The target is an AAA family ATPase from Paenibacillus, possibly a single domain of it: MNLFIKLWEKSTSKIILFRGKSGTGKSTLSNELSKRLKLVVVHKDDIYDASASVVQAHSSRNKLCFDFLFRLLQTVIDSDASIILDFGFNDNNEVLSLDQWVMERGGELKIIHCICSDETIWSERLTERSKNPLPNQLIQIYQS

The starting binder is a nanobody: EVQLVESGGGLVQAGGSLRLSCVASGITIKGDFLAWYRQPPGNERDWVATIADRSTRYADSVKGRFTVSRDNAKNTLYLQMNSLEPEDTATYYCWDLQARIWGQGTLVTVSS

The predicted pose of the binder on its target:
């Protein structure tokens, strides 16, 4: 009985957020993790750039990206899926709010900090630590 | 213009109570993840309380003394603060996660 219950236990959605300054290799590293884990990655800039011809004001385009993000995350969590995000949550209070939002819905936020000079070393560390395909073994790796 | 405006701050004696309000305009707060933060003088902004659809959460330092609530019809977030202590002295801010907007803050001073 308990073994079958464990096999049927719902896996926790992992929301994997890449943080770091522009130019720190977030896009490259998040794409590499996406390939290794077979998880969809969403880049804010893809939504921002794709909407540029329709929504021209920066503040409106930025709002569109984040409105879309929260709608998407609800679906990801509701379907027990996981996802990788390359989005700008740079203020620690904003990250705390996101963490609480995700946790209230039954998901788990995982944060990866990127720094510029460690991109190659960081990529090698991800390769070594992602031998297990489950993203719940990913942890906060370093801080500049 | 989209904004959050806090009010209800002031000077209060230790042990007293205050009710803070945060009125939203240009957005609808229904369904949003809303929070109160506070910034004590000379310190960083600290989380106080969060209200979602049907749940509330509190920082340990305020649990049992503060109550967060909202009135969607008035587009307003509230913080009821009871049994106030001098350590509660801070500028209090409301935050809407989905709108990604802060209020300008309201000062609460608790005197001993």

The site is mostly helical. It includes the target's hydrophobic F66, F70, F89 and W101, its polar N93, S97 and Q100, and its charged E94, E104 and R105. Numbering runs sequentially along each chain and follows no antibody scheme. Every structure and outcome here is a computed prediction, untested by experiment. Each step makes a mutation in the best design so far, called the incumbent.

## Step 1: F33K

What is the expected effect of F33K, in CDR1? It is expected to diminish binding greatly. The binder's F33 rests against the target's Q100 and W101, whereas the lysine variant cannot be placed on the target with confidence. A flexible, charged chain is probably a poor substitute for a ring lying against tryptophan.

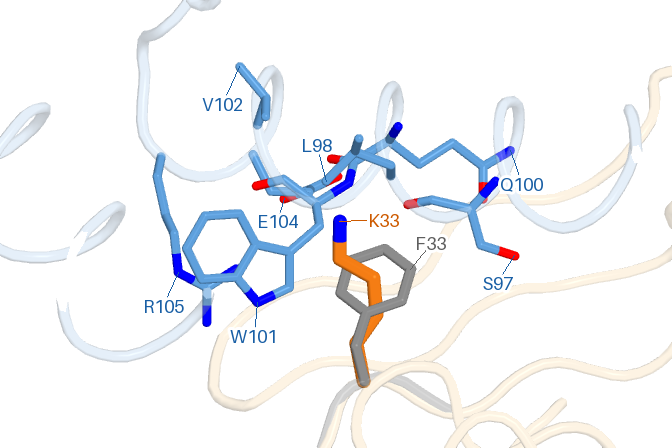
F33K laid onto the earlier pose near the target's Q100, W101 and E104, with the old side chain gray, the new one orange and target residues blue. Throughout, dashed lines are the polar contacts of just the one model drawn; the text follows the consensus of the predictions, so the two can differ.

## Step 2: S55G

Does binding survive S55G, in CDR2, intact? Yes, it is predicted to stay about the same. The serine's hydrogen bond to the target's E104 disappears, as does the contact between binder W47 and target Q100, and binder R54 nears the like-charged target R105. A new salt bridge from binder R57 to E104 may compensate.

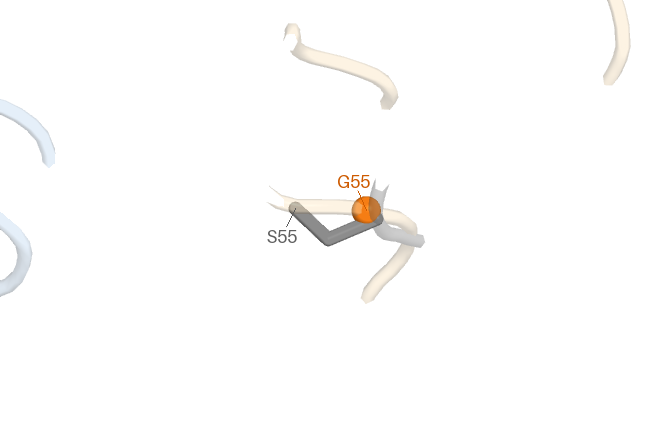
S55G, with the old binder laid onto the new pose and no target residue near enough to draw.

## Step 3: S55K

Is it true that the S55K variant binds less tightly than the incumbent? No, modelled binding is roughly equal. Lysine could in principle pair with the target's E104, but it only grazes that residue, and the serine's hydrogen bond is gone.

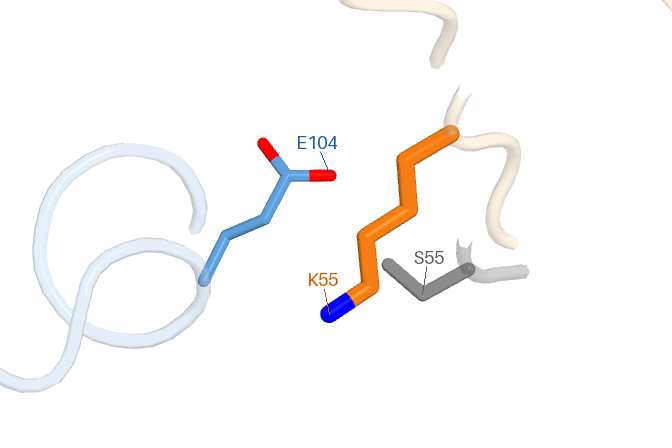
S55K beside the target's E104.

## Step 4: R57K

Does R57K, in CDR2, raise binding? It doesn't; predicted binding is essentially flat. Arginine only brushes the target's Q100, M103 and E104, and lysine keeps the charge and a faint touch on E104. Elsewhere, binder L97 gains contact with target L98, while binder Y37 loses its hydrogen bond to target S97.

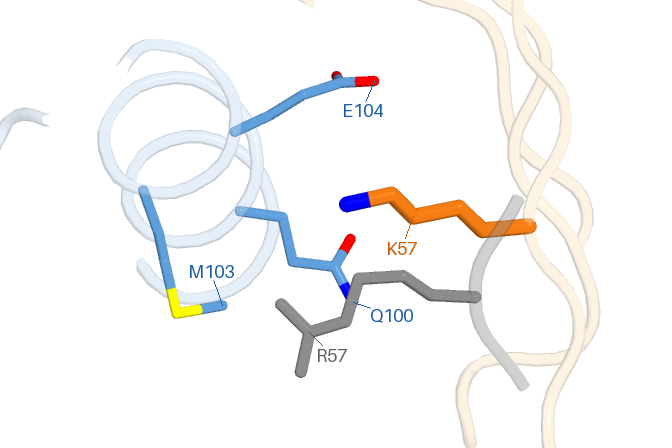
R57K with the target's Q100, M103 and E104.

## Step 5: S55A

Does the S55A variant retain less affinity than the incumbent? No, its computed affinity is about the same. Alanine lacks the hydroxyl that bonds to the target's E104 and hardly reaches it. Together with glycine and lysine, this suggests that the bond is dispensable in the starting design, which remains the incumbent.

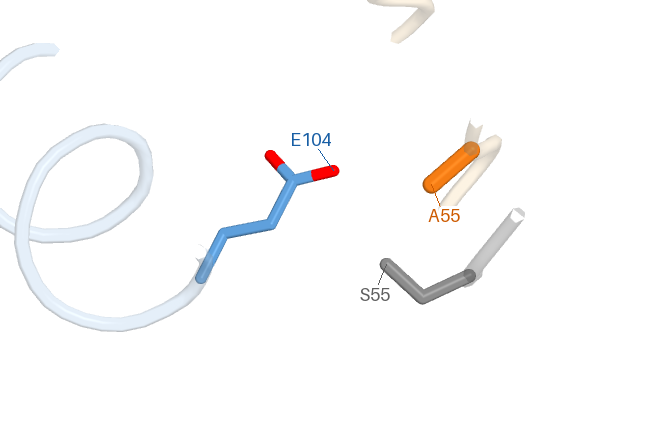
S55A next to the target's E104.

## Step 6: A52G

Does A52G, in CDR2, make the nanobody bind less or more avidly? More avidly, by prediction, and the variant becomes the incumbent. Alanine has no stable contact with the target, and glycine only skims E104. The gain appears next door, where binder D53 forms a backbone hydrogen bond to the target's E104 and a salt bridge with its R105. Removing the methyl group may give the loop the room or backbone freedom to settle against the helix.

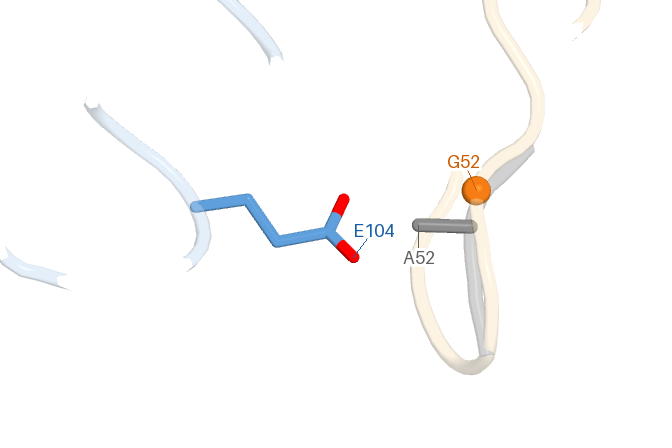
A52G near the target's E104.

## Step 7: D53T

What should D53T, in CDR2, do to binding? It is expected to have little effect, so D53 stays. Aspartate pairs with the target's R105 but also sits near the negative E104. Threonine gives up both attraction and repulsion, keeps the backbone bond and adds a hydrogen bond to E104, while binder S55 gains a backbone bond there too. These changes plausibly cancel.

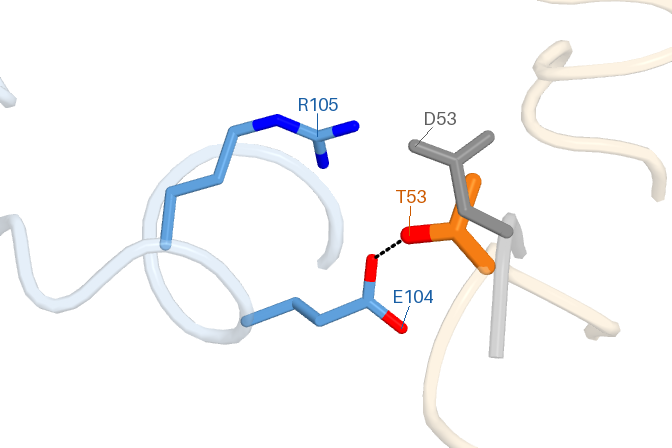
D53T with the target's E104 and R105.

## Step 8: L97K

Does binding come through L97K, in CDR3, intact? No, it is predicted to weaken sharply. Leucine nestles among the target's F70, S97, L98 and W101. Lysine instead lies against the target's F66 and F89, bonds to the G88 backbone and pairs with E94. The pose shifts, and binder F33 loses its contacts with target Q100 and E104. New CDR1 contacts with target K63 apparently cannot repay the lost packing.

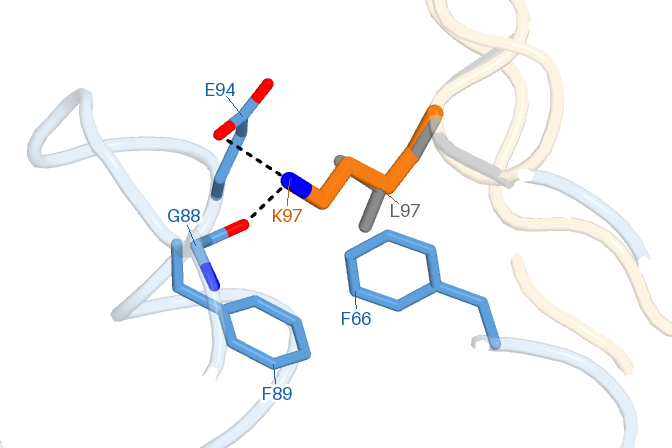
L97K with the target's F66, G88, F89 and E94, the old binder laid onto the new pose.

## Step 9: T50D

Is it true that T50D, in CDR2, loosens binding? Yes, the variant is modelled to bind less tightly. Threonine both presses against the target's Q100 and hydrogen-bonds to it, while aspartate scarcely meets it. Binder W47 also loses target L96 and Q100, and binder F33 loses target E104. That packing seems to matter more than the hydrogen bonds gained by the binder's S55 and R57.

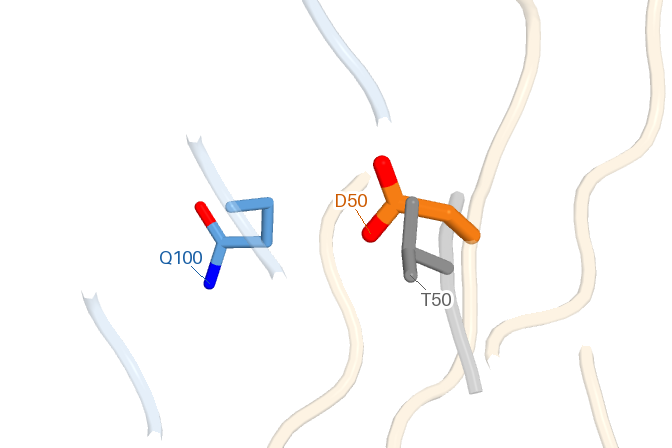
T50D beside the target's Q100.

## Step 10: R54N

Does R54N, in CDR2, strengthen binding? It doesn't; computed binding is about level. Arginine and asparagine each make only glancing contact with the target's E104, so the positive charge here probably contributes little.

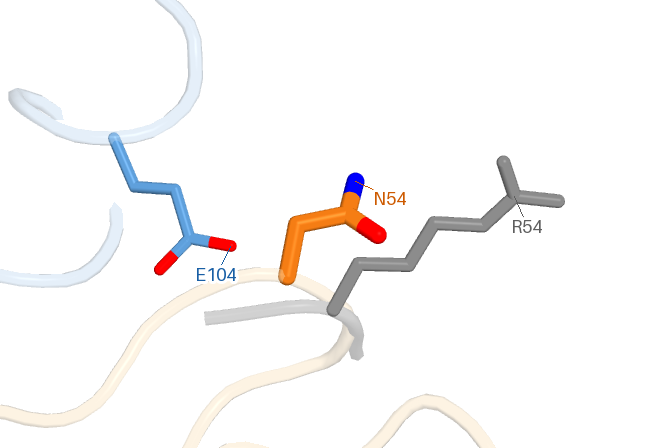
R54N near the target's E104.

## Step 11: R57H

Does the R57H variant hold less affinity than the incumbent? Yes, its predicted affinity is lower. With A52G in place, binder R57 lies against the target's Q100 and M103. Histidine just brushes Q100, and binder W102 loses contact with target N93. A long, positive side chain may suit this position, although the tolerated lysine was tried before A52G.

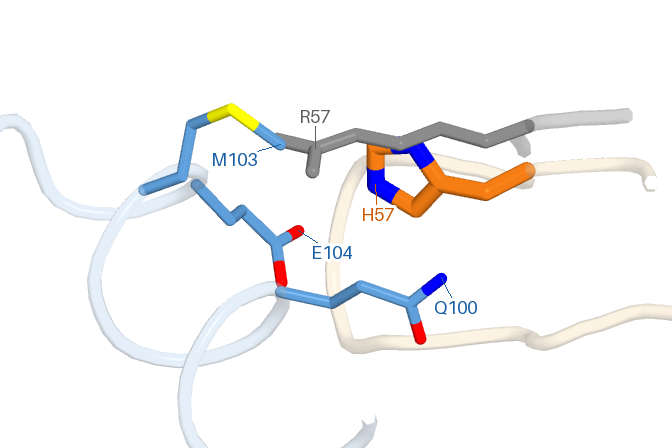
R57H with the target's Q100, M103 and E104.

## Step 12: T50K

What effect is expected from T50K? It is expected to diminish binding severely. Lysine trades threonine's hold on the target's Q100 for a salt bridge with E104. Meanwhile, E104 loses its packing with binder F33 and its backbone bond with binder D53, and binder W102 leaves target N93. With both charges faring poorly, position 50 appears to favor a small, neutral partner for Q100.

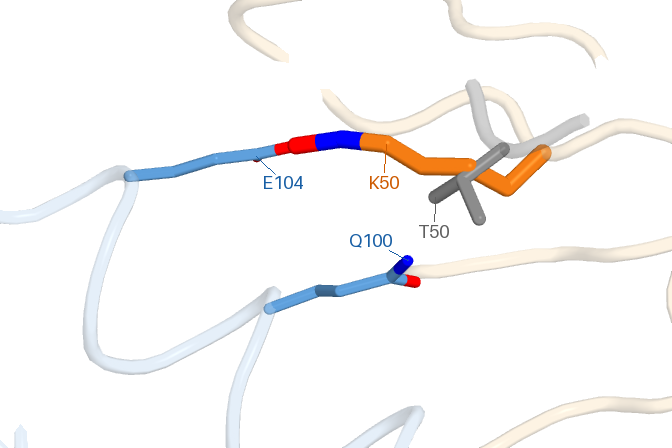
T50K with the target's Q100 and E104.

## Step 13: F33Y

Does binding survive F33Y intact? No, it weakens in the prediction. Tyrosine keeps the ring against the target's Q100 and W101, but hydrogen-bonds to E104 where phenylalanine packed against it. Binder D53 loses its backbone bond to E104, so the hydroxyl may disturb the fit of CDR2. Binder I27 gains contact with target K63, seemingly too little to compensate.

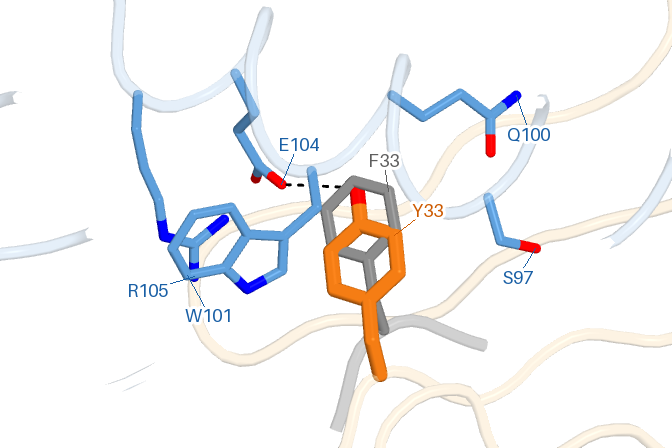
F33Y among the target's Q100, W101 and E104.

## Step 14: W95Q

Is it true that W95Q, in CDR3, leaves the nanobody less tightly bound? No, predicted binding is roughly equal, and the incumbent keeps W95. Glutamine loses tryptophan's packing against the target's E94 but preserves the hydrogen bond to target S97. The large ring seems optional here.

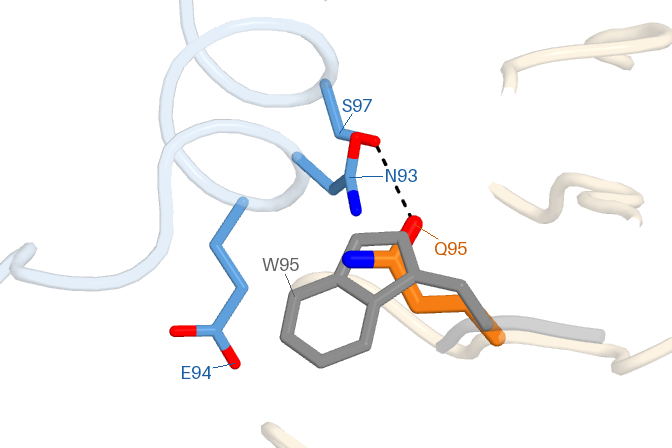
W95Q with the target's N93, E94 and S97.

## Step 15: L97F

Does L97F raise binding? It does, by a large predicted margin, and it joins A52G in the incumbent. Phenylalanine keeps leucine's contacts with the target's F70, S97, L98 and W101 and also reaches F89. The larger ring probably fills this aromatic pocket better, consistent with lysine's poor showing. Elsewhere, binder S55 gains a backbone bond to target E104, binder Y37 loses its bond to the backbone of target N93, and binder W47 leaves target Q100.

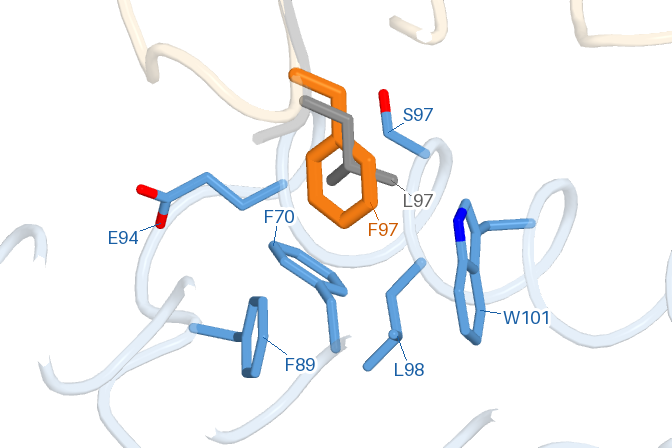
L97F among the target's F70, F89, S97, L98 and W101.

## Step 16: G52F

Does the G52F variant bind less or more avidly than the incumbent? Less avidly, as modelled, so glycine stays. Where glycine skims the target's E104, the new ring lands on its F70, S97 and W101, the pocket used by binder F97 in the incumbent. The pose shifts, bringing CDR1 against target K63 and pulling binder F33 off target Q100, W101 and E104. One ring's new packing seems to come at the expense of the wider interface.

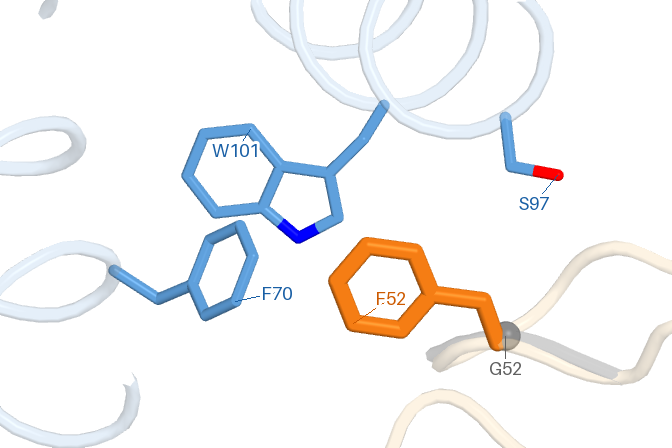
G52F with the target's F70, S97 and W101, the old binder laid onto the new pose.

## What the predictions favor

The best design is A52G+L97F, predicted to bind far better than the start and with a confidently modelled interface: EVQLVESGGGLVQAGGSLRLSCVASGITIKGDFLAWYRQPPGNERDWVATIGDRSTRYADSVKGRFTVSRDNAKNTLYLQMNSLEPEDTATYYCWDFQARIWGQGTLVTVSS

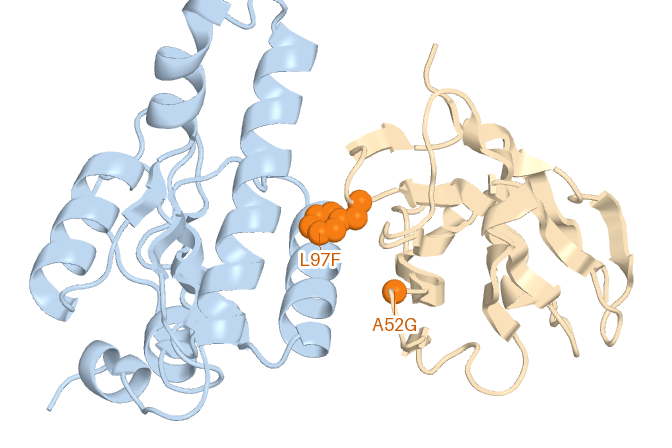
The whole final complex, with the target pale blue, the binder pale orange and A52G+L97F marked by orange spheres.

The predictions favor an interface carried by binder positions 97, 33 and 50. Phenylalanine does best at 97, in the pocket lined by the target's F70, F89, L98 and W101. Position 33 prefers a ring without a hydroxyl against target Q100, W101 and E104, and position 50 prefers the small, neutral threonine beside Q100.

In support, they favor glycine at binder position 52, which appears to let CDR2 engage the target's E104 and R105, and a long, positive side chain at 57. Binder positions 53, 54, 55 and 95 tolerate the substitutions tried, with both residues at 95 bonding to target S97.

They disfavor lysine at binder positions 33 and 97, either charge at 50, tyrosine at 33, histidine at 57 and a bulky ring at 52. On this surface, a new salt bridge is a poor predicted trade when it displaces the central packing.